The starting design is a 64-residue minibinder of three helices, rich in arginine, with no well-defined placement on its target, the disintegrin domain of a zinc metalloproteinase/disintegrin from Crotalus atrox. All structures and outcomes described here are computed, and none has been checked by experiment.

Target sequence: TPVSGNELLEAGIECDCGSLENPCCYATTCKMRPGSQCAEGLCCDQCRFMKKGTVCRVSMVDRNDDTCTGQSADCPRNGLYG

Starting sequence: GKIDIAEIERDLRRASLKDLPRVFRRWEMRIRRAYPHNRRAYERHLRALLRIYAEVRAEKLAAQ

Predicted starting complex, target first:
Amino acid sequence: TPVSGNELLEAGIECDCGSLENPCCYATTCKMRPGSQCAEGLCCDQCRFMKKGTVCRVSMVDRNDDTCTGQSADCPRNGLYG
Amino acid sequence: GKIDIAEIERDLRRASLKDLPRVFRRWEMRIRRAYPHNRRAYERHLRALLRIYAEVRAEKLAAQ
Repeated sequence: TPVSGNELLEAGIECDCGSLENPCCYATTCKMRPGSQCAEGLCCDQCRFMKKGTVCRVSMVDRNDDTCTGQSADCPRNGLYG
Repeated sequence: GKIDIAEIERDLRRASLKDLPRVFRRWEMRIRRAYPHNRRAYERHLRALLRIYAEVRAEKLAAQ
């Protein structure tokens, strides 16, 4: 059971899905609405994963920017710490 | 509102290709400060910044 979302409510504005008024999920149950792949995250847009290759973290050096995988709402850390 | 998308676009278009990441980071910080308690607003604006950054960068690369 994902309990991390409940702890985010300490900010007073967001529910378990990242926002009390999040259109991607039911705030009371933390279940995704039909057709939703995700509810929050830099690689989540309008309840769908952003396209693979979409830049989600810009490098300040000569390293490549980090990009969305197309299969996750999270912005991965491309090789820097892995 | 607190964050003006047109201003973001103007700043990115004025910058050189080399300076784009620095301008991006400056706006990222301003967006973070503007929405300290509203994650959805923060993420919405950051995604807009990312989209404009990618568009402007592609245009500058094509124009070289």

Each mutant is made from, and compared with, the best design so far, called the template. Substitutions always refer to the binder, and target residues are identified as such.

The first mutant, L46→G + R47→K, comes out behind in the prediction. Both positions lie in helix 3, where glycine removes a hydrophobic side chain and may loosen the helix, while lysine keeps the positive charge. Neither design docks convincingly, so no particular contact can be blamed, and the starting design remains the template.

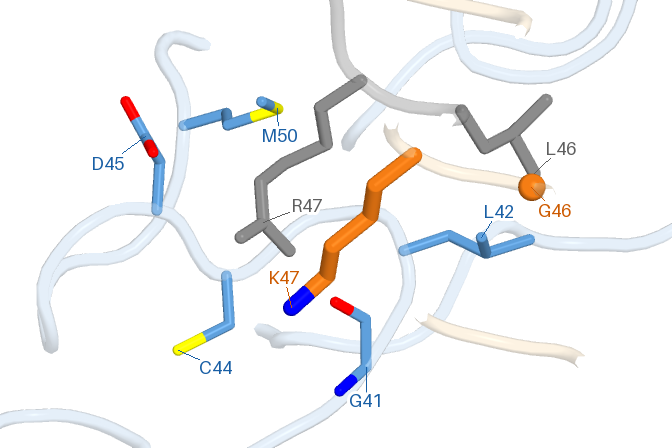
R47→K and L46→G, with old side chains in gray, new ones in orange, and target G41, L42, C44, D45 and M50 in blue. Only one of the repeated predictions is pictured each time, with dashes for its possible hydrogen bonds; the text counts only contacts that most of the models share.

For F24→M + R40→N, the predicted effect is negative. Helix 2 trades an aromatic ring for a flexible chain, and helix 3 trades a long cation for a short amide. The placement stays uncertain, leaving it open which change matters.

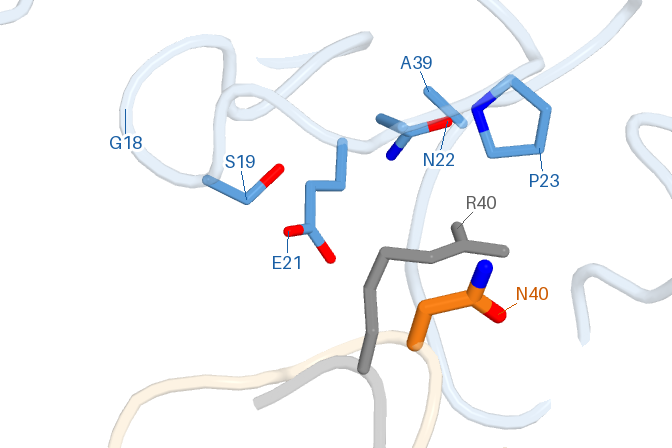
R40→N with target S19, E21, N22 and P23.

R25→F + L50→Y is expected to be a weaker binder. It puts aromatic rings in place of a charge on helix 2 and an aliphatic side chain on helix 3. Such rings can bury a broad surface, but here they bring no defined interface.

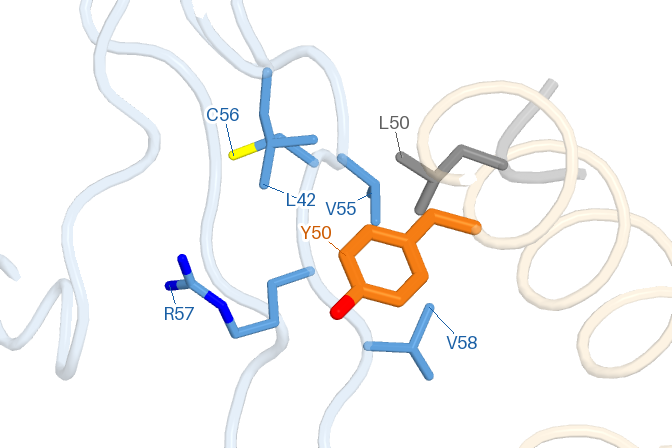
L50→Y with target L42, V55, C56, R57 and V58.

With I8→A + R44→K + L46→M + L50→F, the modelled interaction gets weaker. A hydrophobic side chain shrinks in helix 1, and three residues in helix 3 change shape while keeping their general character. Packing between the helices could suffer, though there is no reliable complex from which to judge.

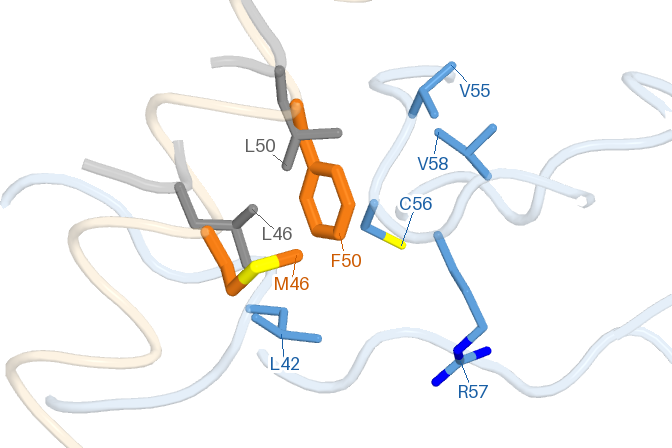
L50→F and L46→M with target L42, V55, C56 and V58.

H37→V + R39→N leaves the prediction about level. The loop before helix 3 loses an imidazole and the start of the helix loses a charge. The binder is still not clearly placed, and neither substitution is kept.

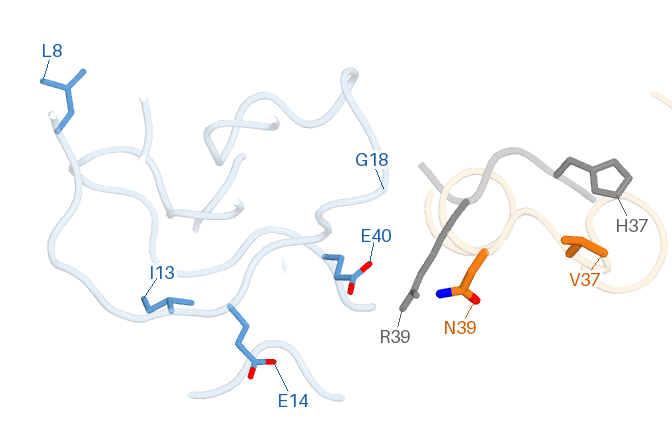
R39→N and H37→V with target I13, E14, G18 and E40.

The mutant R22→W + N38→S + R47→N + Y53→W falls behind in the prediction. It adds bulky indoles to helices 2 and 3, shortens a loop residue and removes two positive charges. With the docking unresolved, the effects of bulk and charge cannot be separated.

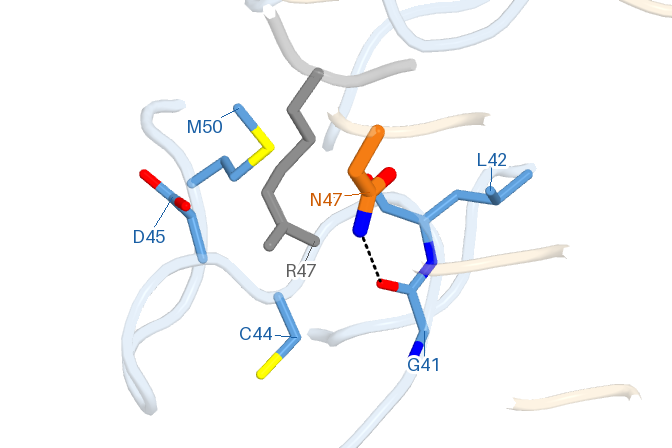
R47→N with target G41, L42, C44, D45 and M50.

H37→W + N38→H + R39→V + L46→F has a negative predicted effect. Larger rings enter the loop and helix 3, and valine, which favors helices less than arginine does, enters at the start of that helix. Local strain is possible, but no dependable contacts explain the result.

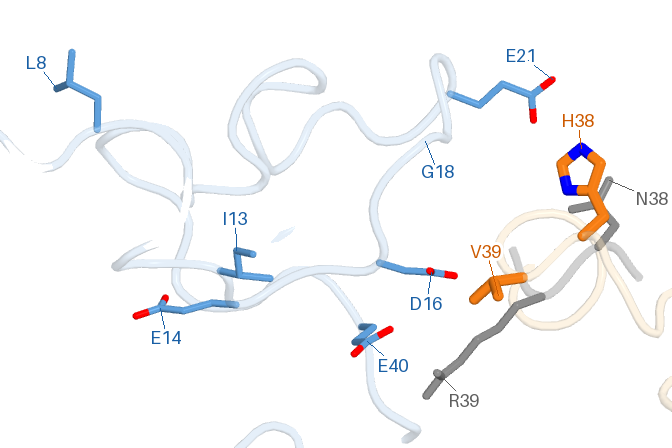
R39→V and N38→H with target E14, D16, E21 and E40.

Weaker binding is also expected of R22→I + R40→V. Arginines in helices 2 and 3 give way to β-branched hydrophobic residues. Less positive charge might be a disadvantage against a target with many acidic residues, although the uncertain placement makes this only a guess.

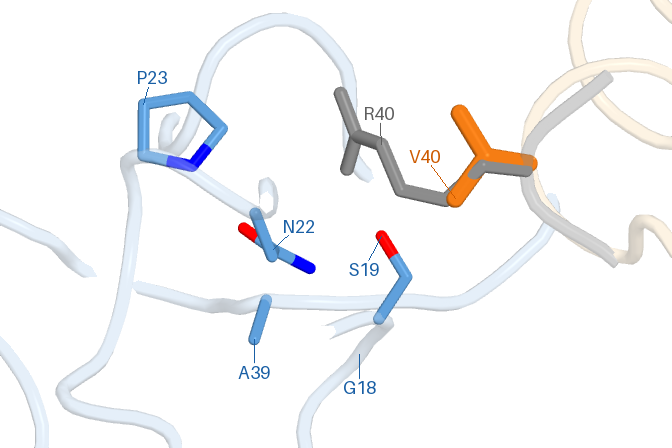
R40→V with target G18, S19, N22, P23 and A39.

P21→I + R40→S + R47→H + L50→Y weakens the modelled interaction. Helix 2 loses a conformationally restricted proline, while one side of helix 3 loses two arginines and gains a tyrosine. Again, no trustworthy binding mode emerges to explain the loss.

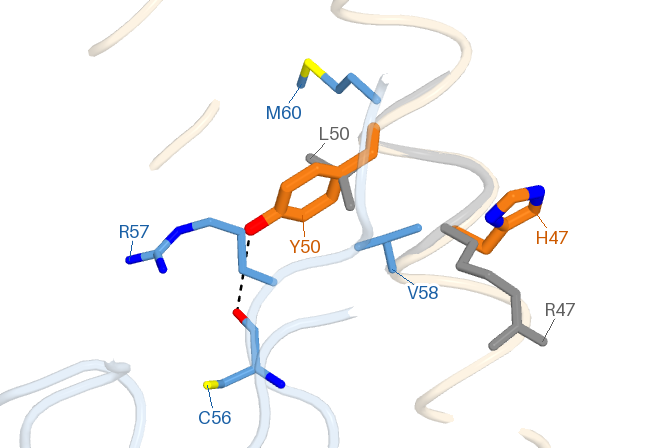
L50→Y and R47→H with target C56, R57, V58 and M60, the old binder laid onto the new pose.

F24→K + R39→N comes out behind the template in the prediction. R39→N was part of an earlier neutral pair, so suspicion falls on position 24, where a charge replaces a hydrophobic ring in helix 2. That remains an inference, since neither substitution is tested alone.

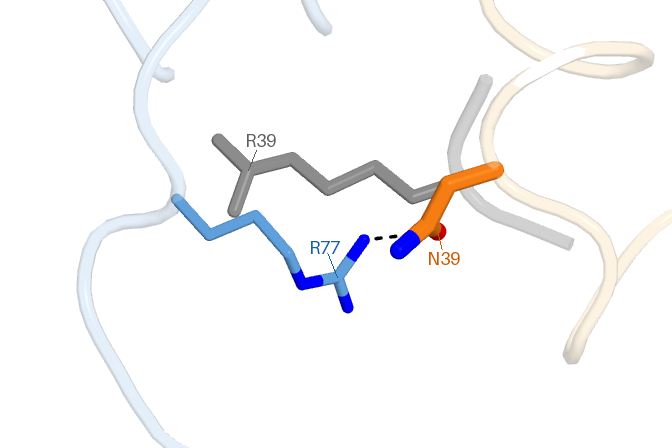
R39→N with target R77, the old binder laid onto the new pose.

The predicted effect of H37→L + R40→T + E43→H + R47→Y is negative. Along with the loop change, charged residues are replaced on three successive turns of helix 3. This may remove stabilizing ion pairs along the helix, and the binder gains no definite seat on the target.

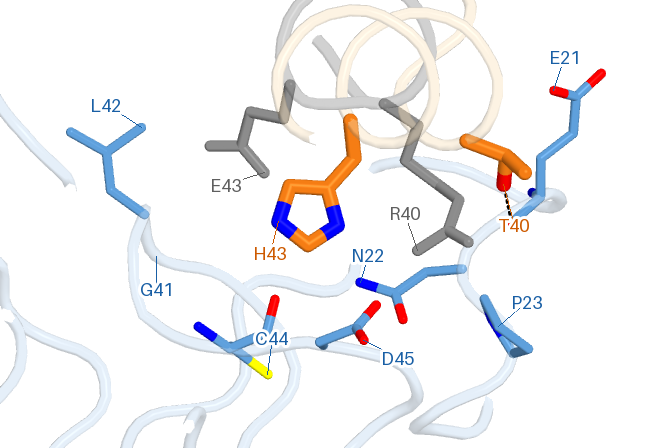
R40→T and E43→H with target E21, N22, P23, G41 and L42.

I5→E + R26→M makes no appreciable difference to the prediction. Helix 1 gains an acid and helix 2 loses a base, so a lower net positive charge is not necessarily harmful. The placement remains unresolved, and the starting design is still the template.

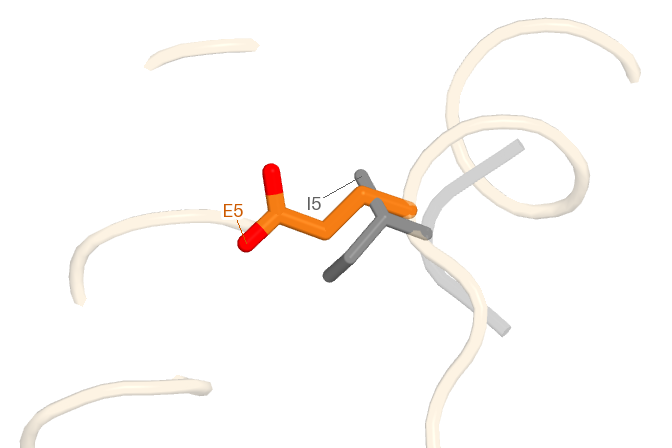
I5→E, with no target residue close enough to be drawn.

R13→E + L46→M comes out ahead in the prediction and becomes the template. The binder now adopts a defined position, with helix 3 lying against the target's loops. M46, in that helix, rests on target L42, a suitable partner for a flexible hydrophobic chain. E13, in helix 1, makes no lasting contact with the target, so any contribution from its charge reversal is presumably indirect. Methionine is the more obvious explanation, but it also appeared in an earlier mutant that fell behind, and the gain can only be assigned to the pair.

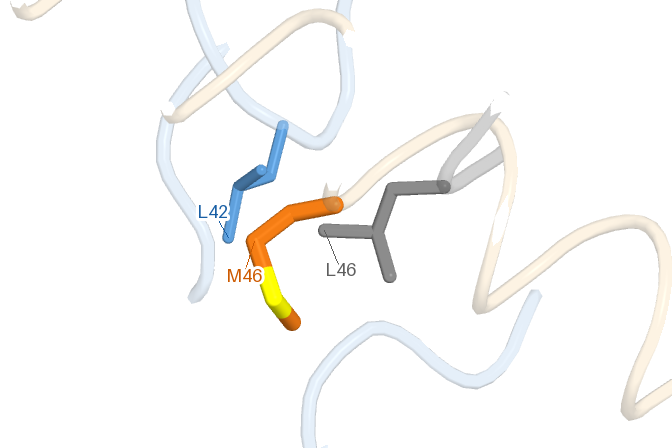
L46→M with target L42.

On this template, R40→A + E43→F + R47→G + Y53→V is expected to give a weaker binder. All four positions are in helix 3. In the template, R40 grazes target C17, S19 and N22, and Y53 leans on target V58. E43 and R47 each lie against target L42 and hydrogen-bond to the backbone of target G41. The substitutions remove those polar groups, shrink the side chain at 53 and put a glycine in mid-helix. The defined placement is lost, plausibly because several supports go at once, and the mutant is discarded.

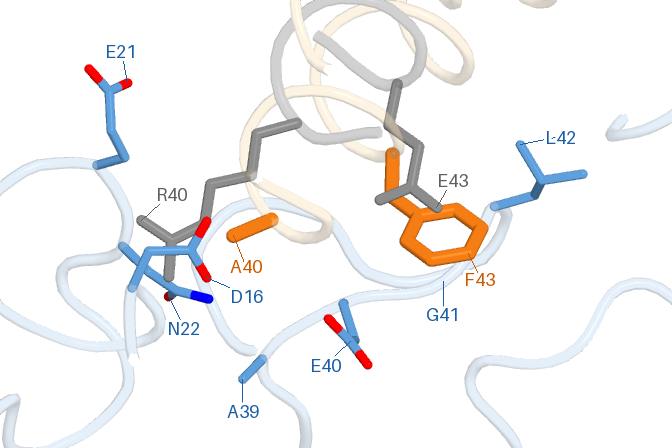
E43→F and R40→A with target E21, N22, E40, G41 and L42.

With R33→A + E43→Y, the modelled interaction gets stronger, and both substitutions are carried forward. Position 33, in helix 2, has no persistent target contact before or after. At position 43, the glutamate holds a negative charge close to target E40, whereas tyrosine lies across target E40, G41 and L42 without that repulsion. Relief of the charge conflict and a broader contact surface probably outweigh the loss of the glutamate's hydrogen bond, though a contribution from A33 is not excluded.

Other contacts shift as well. Binder P21 meets target V58, binder R40 settles against target E21 and hydrogen-bonds to its backbone, and binder R47 gives up its bond to the backbone of target G41.

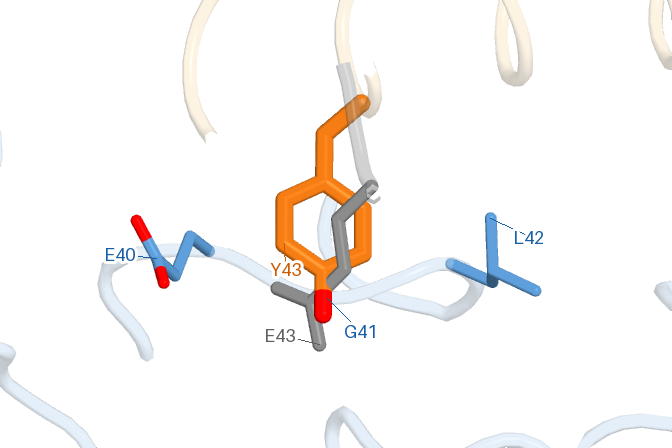
E43→Y with target E40, G41 and L42.

R39→M + R40→S + Y43→R + L50→E comes out far behind in the prediction. Each substitution alters a contact made by helix 3. Methionine cannot keep the salt bridges from R39 to target D16 and E40, and serine is probably too short to reach target E21. Arginine removes the ring that covers target E40, G41 and L42, and glutamate brings a charge to the spot where L50 meets target C56. The binder no longer has a clear position, and the damage cannot be apportioned among the four. The template is unchanged.

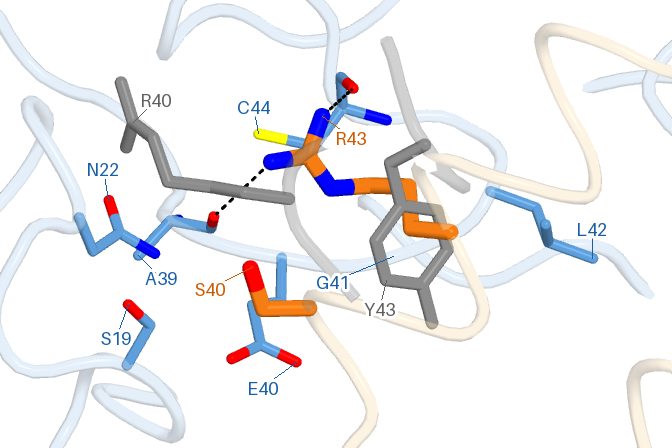
Y43→R and R40→S with target S19, N22, E40, G41 and L42.

G1→Q + R14→N + R22→F + L61→E is expected to bind about as well as the template and is not adopted. Positions 1, 14 and 61, at the N-terminus and in helices 1 and 3, form no consistent contacts in either design. In helix 2, F22 sits against target M60, which arginine only brushes. Binder R39 also fits against target D16 and E40, and binder R57 forms a salt bridge with target D65. These gains may be offset by losses, as binder P21 leaves target V58 and binder R40 leaves target E21.

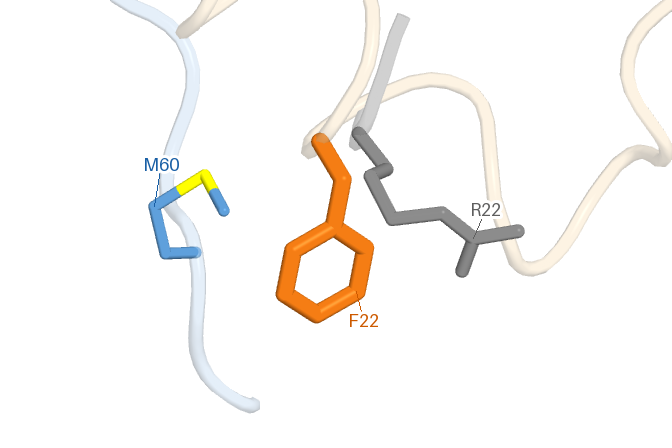
R22→F with target M60.

R22→F + A34→L + R44→K + R57→K has a large positive predicted effect and becomes the template. F22 and L34 in helix 2 and K44 in helix 3 hold no stable contact with the target. K57, further along helix 3, forms a salt bridge with target D65 that the previous template lacks. One turn away, binder Y53 gains contacts with target V55 and D65, including a hydrogen bond to the latter. Meanwhile, binder P21 parts from target V58, binder M46 parts from target L42, and binder R40 loses its hydrogen bond to target E21.

The joint hold of Y53 and K57 on target D65 is a plausible source of the gain. A salt bridge alone seems insufficient, since R57 made one in the preceding mutant without net benefit. The other substitutions may adjust how the helices sit, and none of the four is isolated.

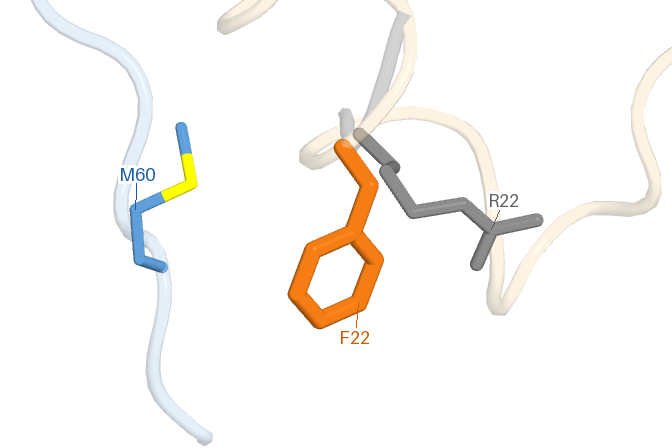
R22→F shown alongside target M60.

This mutant is the best design overall and comes out far ahead of the start in the prediction, although its modelled interface is only moderately confident. It carries R13→E + R22→F + R33→A + A34→L + E43→Y + R44→K + L46→M + R57→K.

Final sequence: GKIDIAEIERDLERASLKDLPFVFRRWEMRIRALYPHNRRAYYKHMRALLRIYAEVKAEKLAAQ

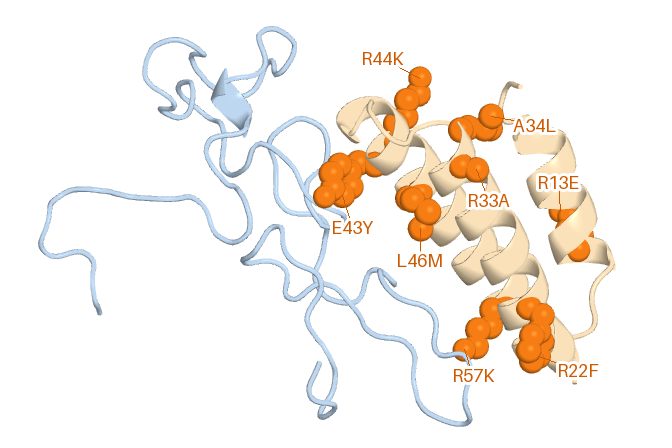
The whole final complex, with the target in pale blue, the binder in pale orange and the side chains that differ from the start as orange spheres.

Against this target, the predictions favor a helix laid along the loops, combining uncharged packing residues with basic side chains that meet the target's acids. On helix 3, R39 pairs with target E40, R47 with target D45 and K57 with target D65. R47 also hydrogen-bonds to the backbone of target C44 and touches target M50, while R40 rests on target P23. Tyrosine suits position 43, over target E40, G41 and L42, and position 53, where it combines packing against target V55 and V58 with a hydrogen bond to target D65.

The remaining contacts are mostly hydrophobic. Binder L50 covers target V55 and C56, and the small A54 also meets target V55. From helix 2, F24 reaches target V58, and P21 and R25 lie against target M60.

The predictions argue against an acid at position 43, next to target E40. They also favor keeping F24, R40, R47, L50 and Y53, since every mutant that replaces one of them falls behind, and avoiding glycine within helix 3. Because the substitutions always come in groups, these preferences are better supported as a pattern than at any single position.